User: The target is a DUF1871 domain-containing protein from Planomicrobium, possibly just one domain of it.

Target sequence: MVNEEMNKQAGIIMEEWDPLALGGGMYSNPIIDVIEQLQLLDDPSGLAKQIQSIYQISFGIWIPLEKCVAVSYKLLALKFEAKNII

Starting antibody Fv: VH: QVQLVQSGGEVKKPGASVKVSCKASGYTSTDSVTSWVRQAPGQGLEWMGWIVPKIGLTKYAQKVQGRVSMTIDTHTSTANMELRSLRSDDTAVYYCAKLFRLPTSSGSRYYMPVWGQGTTVTVSS VL: DVVMTQSPLSLPVTLGQPASISCRSSQSLPEYITRFSLSWFQQRPGQSPRRLIYKISNRDSGVPDRFSGSGSGTDFTLKISRVEAEDVGVYYCMQTFNGTMTFGGGTKVEIK

Structure prediction before any mutation:
């Protein structure tokens, strides 16, 4: 699978992000969806809006967009680094 | 030293309700999740649900959905679990557990659950 | 509906010998989800439960290094390299998936 290592590292970032302070293993479905969006998007603002929407659907809570932007930059930095290796 | 102190044991009749409290004492710098787990006599652990303080987000186990309510008073650091419409198979020791942040050399997040002493609830006619 | 199946149910062990406890999940998940989902708990006689291992293999603070966790996919193992008298108790695996927590049925460790 293309970028299997990227997905693993992205999953670690998203589990450690833990924006609602729930502890590990509490975000399974939203993280799967975010990693899918990471495959499709290269724009930090667009990815952040998707992350915000995904977590709102899962929890009924709007995470502040600035937090979503911060984690989007981390994910895209990982994606950009993976492209440069390949 | 961080401790969770639970309310005392209770004897209830079928159809009644019970409210178990769980008070955190000592230092805590986190507003992390409080979980509730029960253990029937001679049986294993059964998760009941959790609550996130401040925002009040809850999740309940399907088996108790509709009969359980969890709240937390952040001013007193006290979590409460109410179980309604009690049945004899609700007889159990009820535990609370809360995450506590521990220092790490890397400064990364590490949370260790600390457990209350347990509250015995007996449901009998 | 995750079901966690532990084996054995009872494990008598000679003091100083290894112990191995298995846990199987009914649900297969991506590795990056599975990694964060699995914990092990110890309950000594008459005491509250205590987490030993999180994230499959990470020991909690104060847990002796004779405890180790491993596994992937749906199969997980807790090992005690040399059982001590204080290790008597019931051990539970637990998997979280999307905030739902499921315990295994428990494995009772006893000294022969």
């Amino acid at each position: 699978m293309v970028n299997e290592e990227m997905n693993k590292q992205a999953g670690i970032i998203m589990e450690e992000w833990d924006p609602l302070a729930l502890g590990g293993g509490m975000y399974s479905n939203p993280i799967i969806d975010v990693i899918e969006q990471l495959q499709l998007l290269d724009d930090p603002s667009g990815l952040a809006k998707q992350i915000q929407s995904i977590y709102q659907i899962s929890f009924g809570i709007w995470i502040p967009l600035e937090k979503c932007v911060a984690v989007s930059y981390k994910l895209l930095a990982l994606k950009f680094e993976a492209k440069n290796i390949i | 030293q961080v401790q969770l102190v639970q309310s005392g044991g209770e004897v209830k009749k079928p159809g009644a309700s019970v409210k178990v409290s769980c008070k955190a004492s000592g230092y805590t710098s986190t507003d992390s999740v409080t979980s509730w787990v029960r253990q029937a006599p001679g049986q294993g652990l059964e998760w009941m649900g959790w609550i996130v303080p401040k925002i009040g987000l809850t999740k309940y186990a399907q088996k108790v959905q509709g009969r359980v309510s969890m709240t937390i008073d952040t001013h007193t650091s006290t979590a409460n679990m109410e179980l309604r419409s009690l049945r004899s198979d609700d007889t159990a020791v009820y535990y609370c557990a809360k995450l506590f942040r521990l220092p790490t050399s890397s400064g990364s997040r590490y949370y260790m659950p600390v457990w209350g002493q347990g509250t015995t609830v007996t449901v009998s006619s | 509906d995750v079901v966690m199946t532990q084996s054995p149910l009872s494990l008598p062990v000679t003091l100083g010998q290894p112990a191995s406890i298995s846990c199987r999940s009914s649900q297969s998940l991506p590795e990056y989800i599975t990694r964060f989902s699995l914990s092990w708990f110890q309950q000594r006689p008459g005491q509250s439960p205590r987490r030993l291992i999180y994230k499959i293999s990470n020991r909690d603070s104060g847990v002796p290094d004779r405890f180790s966790g491993s596994g992937s996919g749906t199969d997980f193992t807790l090992k005690i390299s040399r059982v001590e008298a204080e290790d008597v108790g019931v051990y539970y695996c637990m998997q979280t998936f999307n905030g739902t927590m499921t315990f295994g049925g428990g494995t009772k460790v006893e000294i022969k």

Where is the site?

Advisor: It centres on a target loop running from Asp18 to Met26, with the flanking helices and a patch at Phe59 and Ile61. Heavy CDR-H2 covers that patch and target Leu22, while CDR-H3 reaches Asp18. Light CDR-L1 lies across the helices, and CDR-L3 meets target Gly25 to Asn29. Numbering is sequential along each chain, not by an antibody scheme. All structures and outcomes here are computed, with no experiment behind them.

User: With the start as our template, does binding go down after heavy V52Y and light Y32R/F36R/T96K?

Advisor: Yes, predicted binding falls sharply. In the template, heavy Val52 touches target Leu22, light Tyr32 and Phe36 cover helical isoleucines, and light Thr96 meets target Gly25. The variant has no reliable pose. Three new positive charges probably suit these largely nonpolar contacts poorly, but no single mutation can be blamed.

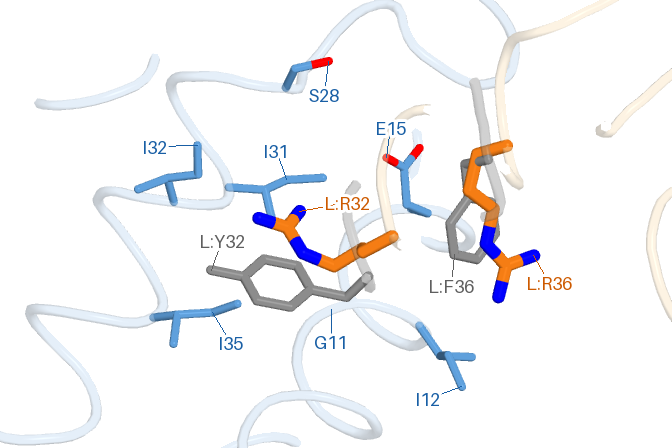
Light F36R and Y32R, with old side chains gray, new ones orange, and target residues including Ile12, Glu15 and Ile31 blue. Each close-up shows one of several predicted models, with close polar atoms joined by dashes; the description keeps to bonds found in a majority of the models.

User: Would light F36V bind better or worse than the template?

Advisor: Neither; the prediction is about the same, so the template stays. Valine keeps the contact with target Glu15 but gives up Ile12, which light Arg35 picks up. The aromatic ring appears dispensable.

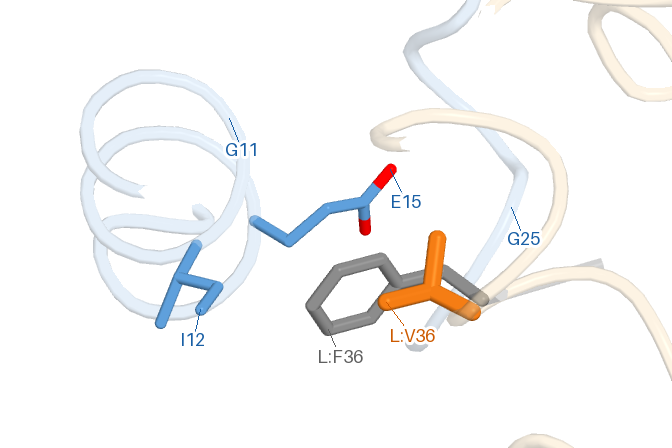
Light F36V beside target Gly11, Ile12, Glu15 and Gly25.

User: What happens if we go with heavy L57E?

Advisor: Predicted binding gets weaker. Heavy Leu57 rests against target Phe59, and with glutamate the complex cannot be placed confidently. A carboxylate is probably a poor partner for that hydrophobic patch.

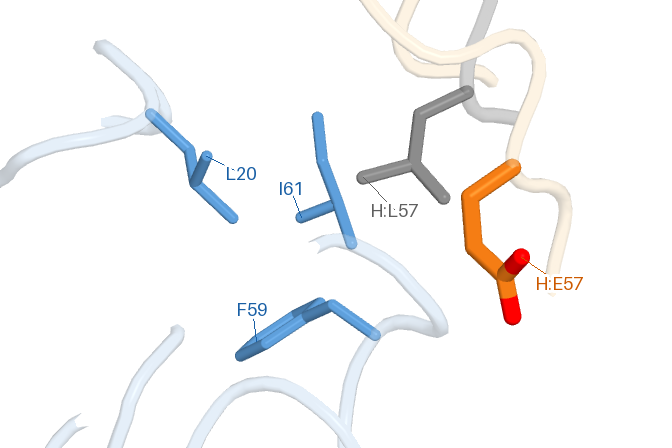
Heavy L57E beside target Leu20, Phe59 and Ile61.

User: Does light S37M weaken the interaction?

Advisor: No, the modelled interaction is essentially unaffected. Serine grazes target Gly25, and the longer methionine only skims Gly25 and Ser28, while light Tyr32 loses target Ile31. The mutation is not kept.

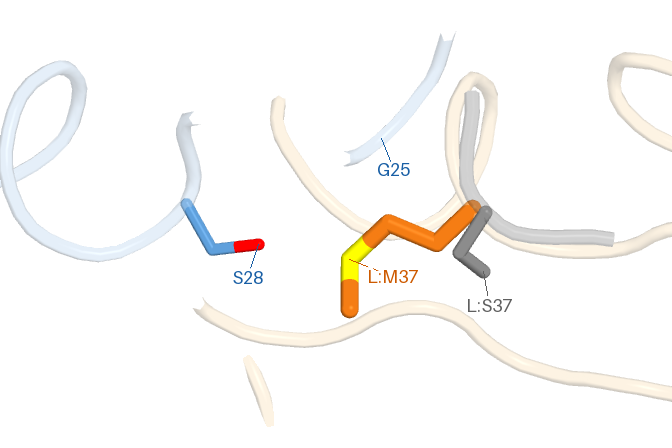
Light S37M beside target Gly25 and Ser28.

User: Does light F36K make this a weaker binder?

Advisor: Yes, it is predicted to be far weaker. Phenylalanine's packing against target Ile12 and Glu15 gives way to an uncertain pose. Since valine is tolerated, the likely problem is lysine's charge rather than the missing ring, even with an acidic target residue nearby.

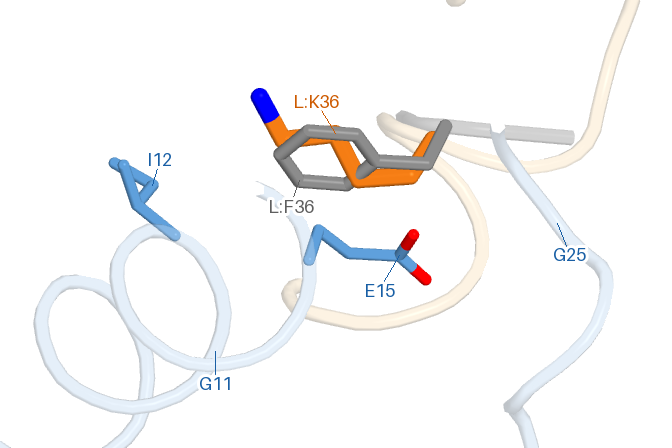
Light F36K beside target Gly11, Ile12, Glu15 and Gly25.

User: After light P30Y/I33H/N98Y/G99F, does binding go down?

Advisor: Yes, steeply in the prediction. Light Pro30 and Ile33 normally contact target Ile32, light Asn98 hydrogen-bonds to target Ser28 and Asn29, and light Gly99 brushes the target loop. No dependable pose emerges with four aromatic replacements, which may overcrowd this area.

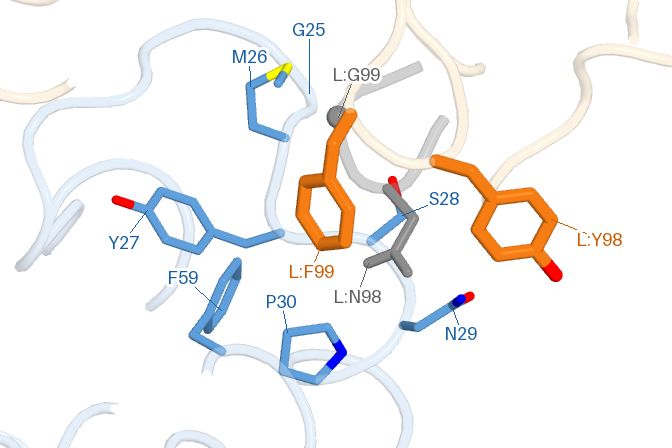
Light N98Y and G99F near target Gly25, Met26, Ser28 and Asn29.

User: Would heavy S32A/I55M with light Y32S/F97L bind better or worse?

Advisor: Worse than the template, as modelled. Light Ser32 meets target Lys8 and Gly11 but lacks tyrosine's reach to Ile31 and Ile35, and light Leu97 loosens the contact with target Ser28. Heavy Met55 adds target Leu20, while heavy Ala32 loses a faint touch on Ala21. Lost packing may outweigh the gains, which include backbone hydrogen bonds to target Gly25.

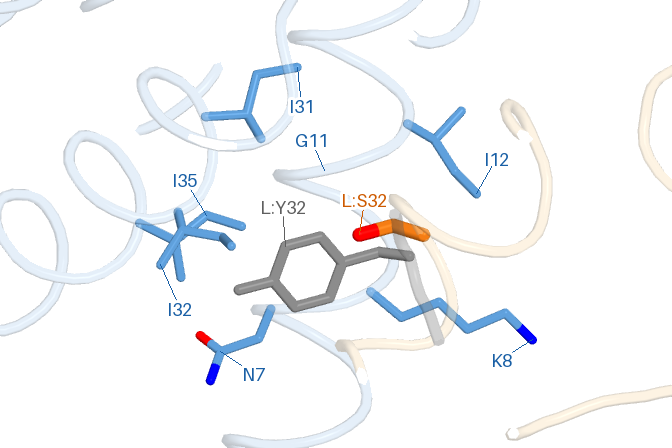
Light Y32S beside target Lys8, Gly11, Ile31 and Ile35.

User: What happens to binding with light Y32F?

Advisor: It is roughly unchanged in the prediction, and tyrosine stays. Phenylalanine still covers target Gly11, Ile31 and Ile35, trading Asn7 for Ile32. This suggests that the ring matters more than the hydroxyl.

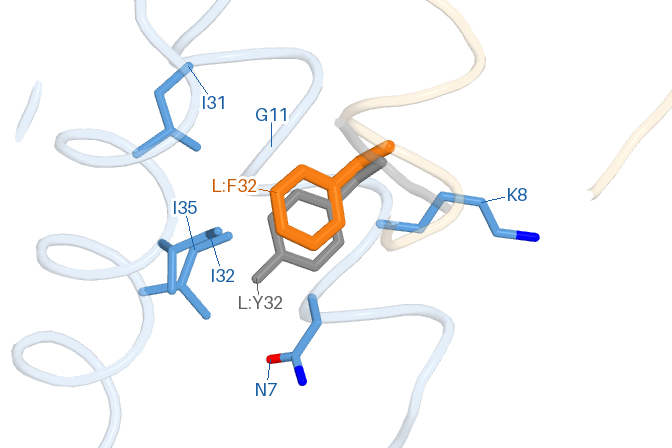
Light Y32F beside target Asn7, Gly11, Ile31, Ile32 and Ile35.

User: Does heavy K54A weaken the interaction?

Advisor: No, the predicted interaction tightens, and this design becomes the template. Neither lysine nor alanine at this CDR-H2 position contacts the target consistently. Heavy Arg109 gains packing against target Asp18, but the contacts do not clearly explain the improvement.

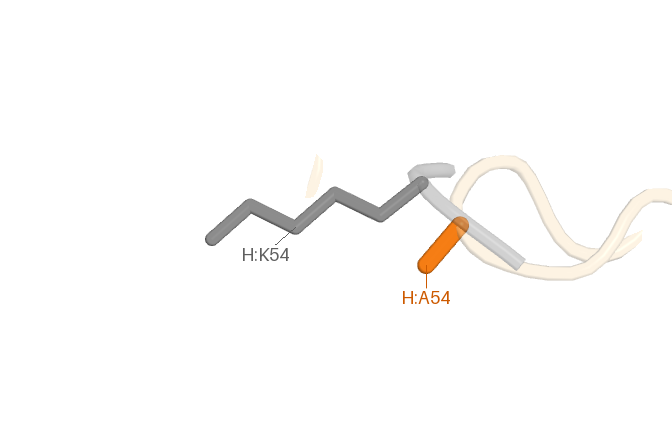
Heavy K54A, with no target residue close enough to draw.

User: Does heavy L57K/L99Y/Y111F with light Y32H make a weaker binder?

Advisor: Yes, much weaker by prediction, with no trustworthy pose. Heavy Phe111 lacks the hydroxyl for tyrosine's hydrogen bond to target Asp18, and heavy Lys57 puts charge where leucine meets target Phe59. Heavy Tyr99 adds bulk near the target loop, and light His32 offers the helices a more polar ring. Any of these could contribute.

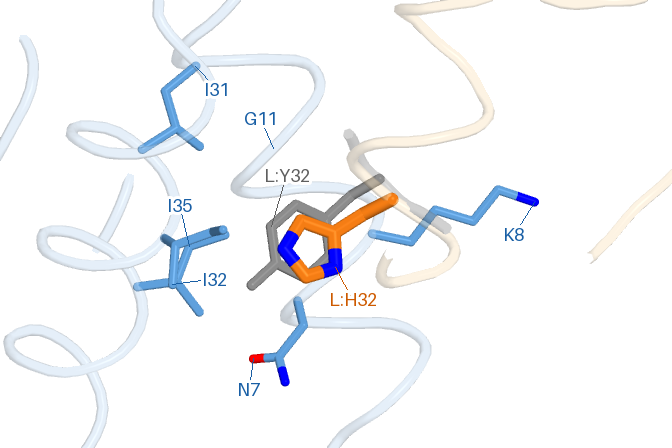
Light Y32H beside target Gly11, Ile31, Ile32 and Ile35.

User: Does binding drop after heavy R101W?

Advisor: No, predicted binding rises greatly, making this the template. Arginine has no lasting target contact, whereas tryptophan lies against target Ala21. Heavy Arg109 and Tyr111 also close on that alanine, and heavy Ser32 hydrogen-bonds to its backbone. Although a few contacts elsewhere disappear, the broad indole plausibly completes a pocket around the small methyl group.

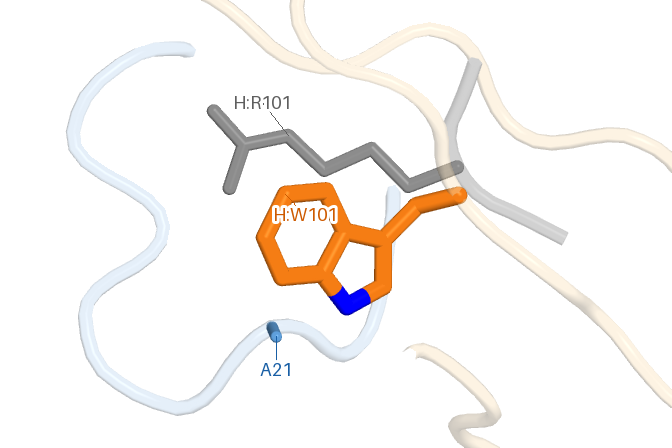
Heavy R101W beside target Ala21.

User: Would light N98Y bind better or worse than that template?

Advisor: Far worse, according to the prediction. Light Asn98 makes hydrogen bonds with target Gly25, Ser28 and Asn29; tyrosine retains only packing against Asn29. Heavy Tyr111 also loses its bonds to the target backbone at Leu22 and Gly23. The compact amide seems to fit where a large ring cannot.

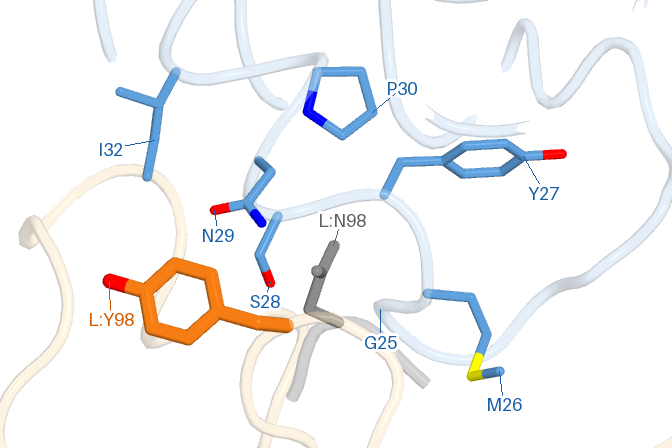
Light N98Y beside target Gly25, Ser28 and Asn29.

User: What if we go with heavy V33R?

Advisor: Computed binding hardly moves, so the template stays. Valine's packing against target Leu22 is replaced by a hydrogen bond to that residue's backbone and contact with Met26, apparently an even trade.

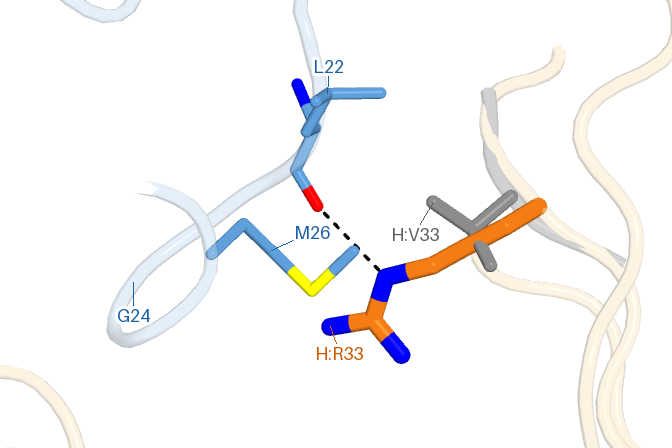
Heavy V33R beside target Leu22, Gly24 and Met26.

User: Does heavy I55T/R109K with light F36M/G99Q weaken the interaction?

Advisor: Yes, it greatly weakens the modelled interaction. Heavy Lys109 loses arginine's salt bridge and hydrogen bond to target Asp18, though heavy Thr55 still touches Ile61. Light Met36 shifts from target Ile12 toward Gly25 and Ile31, and light Gln99 leaves target Gly25 for Ser58 and Phe59. Losing the salt bridge is a plausible cause, but it is not isolated.

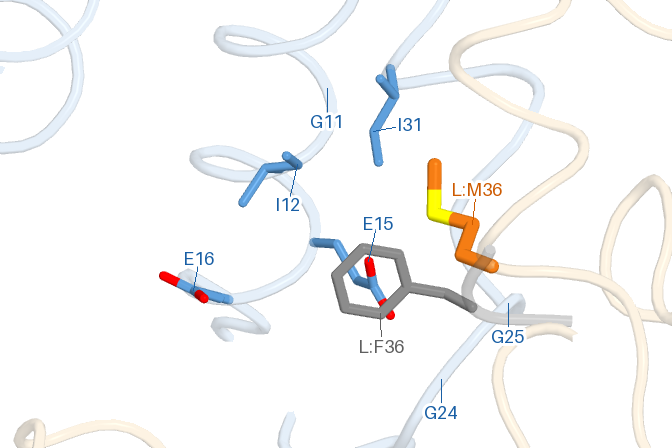
Light F36M beside target Ile12, Glu15, Gly25 and Ile31.

User: Does light E31N make the binder weaker?

Advisor: No, expected binding is about the same, and the mutation is left out. A glancing contact with target Lys8 becomes one with Glu4, suggesting a peripheral position.

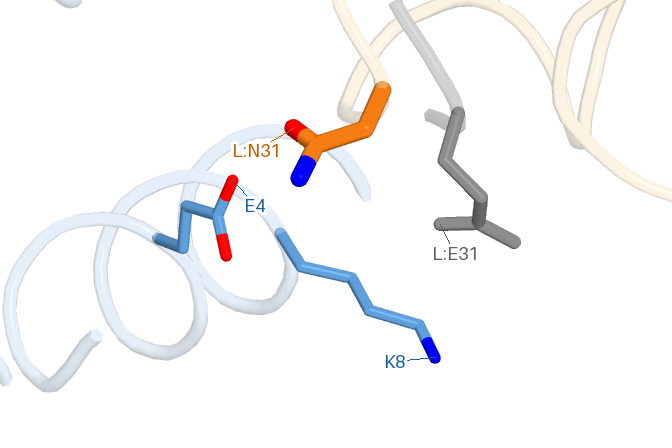
Light E31N beside target Glu4 and Lys8.

User: After light L38Y, does binding go down?

Advisor: No, it stays level in the prediction. Neither side chain holds a contact with the target, which may explain the indifference. The template keeps leucine.

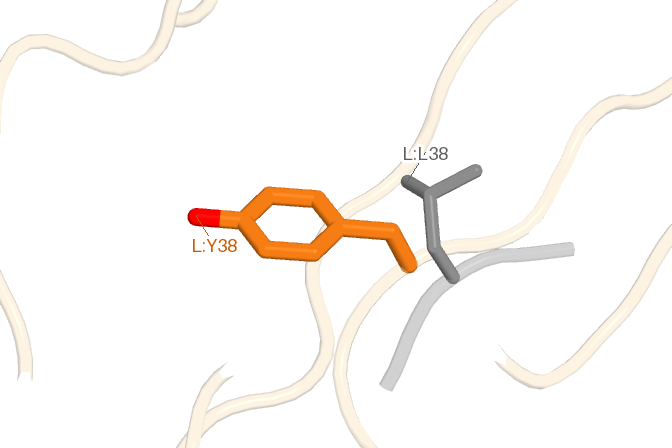
Light L38Y, with no target residue close enough to draw.

User: Would heavy V33R/L99V with light I33L/T96V bind better or worse?

Advisor: Better than the template, as predicted, and all four are kept. Light Leu33 extends isoleucine's contact with target Ser28 to Ile31 and Ile32, while light Val96 stays against target Gly25. Heavy Arg33 again engages target Leu22 and Met26, and heavy Val99 gives up a marginal contact. Since V33R alone is neutral, the gain probably needs at least one of the others, perhaps through fuller helix packing.

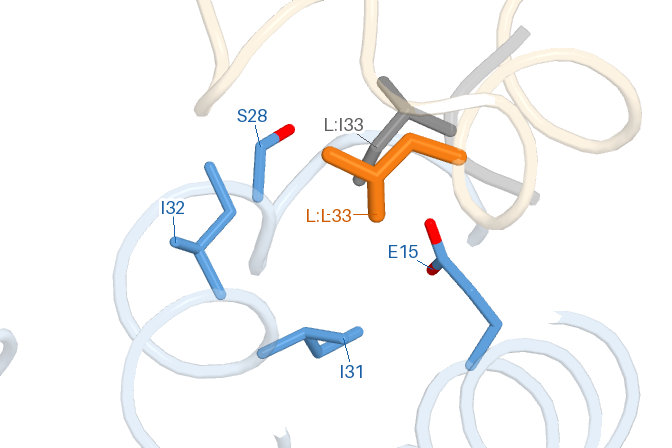
Light I33L beside target Glu15, Ser28, Ile31 and Ile32.

User: Which design is best overall?

Advisor: That last one, carrying heavy V33R/K54A/L99V/R101W and light I33L/T96V. It is predicted to bind far better than the start, with a confidently modelled interface.

Final sequence: VH: QVQLVQSGGEVKKPGASVKVSCKASGYTSTDSRTSWVRQAPGQGLEWMGWIVPAIGLTKYAQKVQGRVSMTIDTHTSTANMELRSLRSDDTAVYYCAKVFWLPTSSGSRYYMPVWGQGTTVTVSS VL: DVVMTQSPLSLPVTLGQPASISCRSSQSLPEYLTRFSLSWFQQRPGQSPRRLIYKISNRDSGVPDRFSGSGSGTDFTLKISRVEAEDVGVYYCMQVFNGTMTFGGGTKVEIK

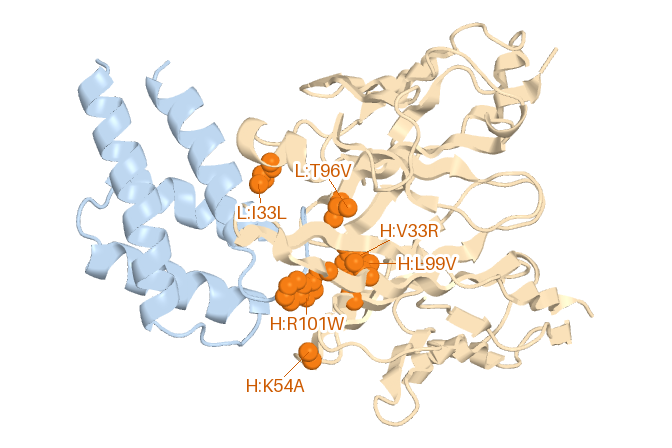
The final complex, with the target pale blue, the binder pale orange and side chains that differ from the start as orange spheres.

User: What does this target want from a binder?

Advisor: The predictions favor enclosing its loop. Heavy Trp101 supplies a large aromatic face for target Ala21, heavy Arg109 pairs with target Asp18, and heavy Tyr111 hydrogen-bonds to both that aspartate and the loop backbone. At the loop's far end, they favor compact light Asn98 and Gly99, which bond to the target backbone.

Around the loop, they favor nonpolar surfaces: heavy Ile55 and Leu57 against target Ile61 and Phe59, and, over the helices, tyrosine or phenylalanine at light 32, an aliphatic side chain at light 33, and phenylalanine or valine at light 36. Alanine is preferred to lysine at heavy 54, for unclear reasons.

They argue against glutamate at heavy 57, lysine at light 36 and tyrosine at light 98. Shrinking light Tyr32 or replacing heavy Arg109 or Tyr111 also looks risky, though that evidence comes only from combined mutations.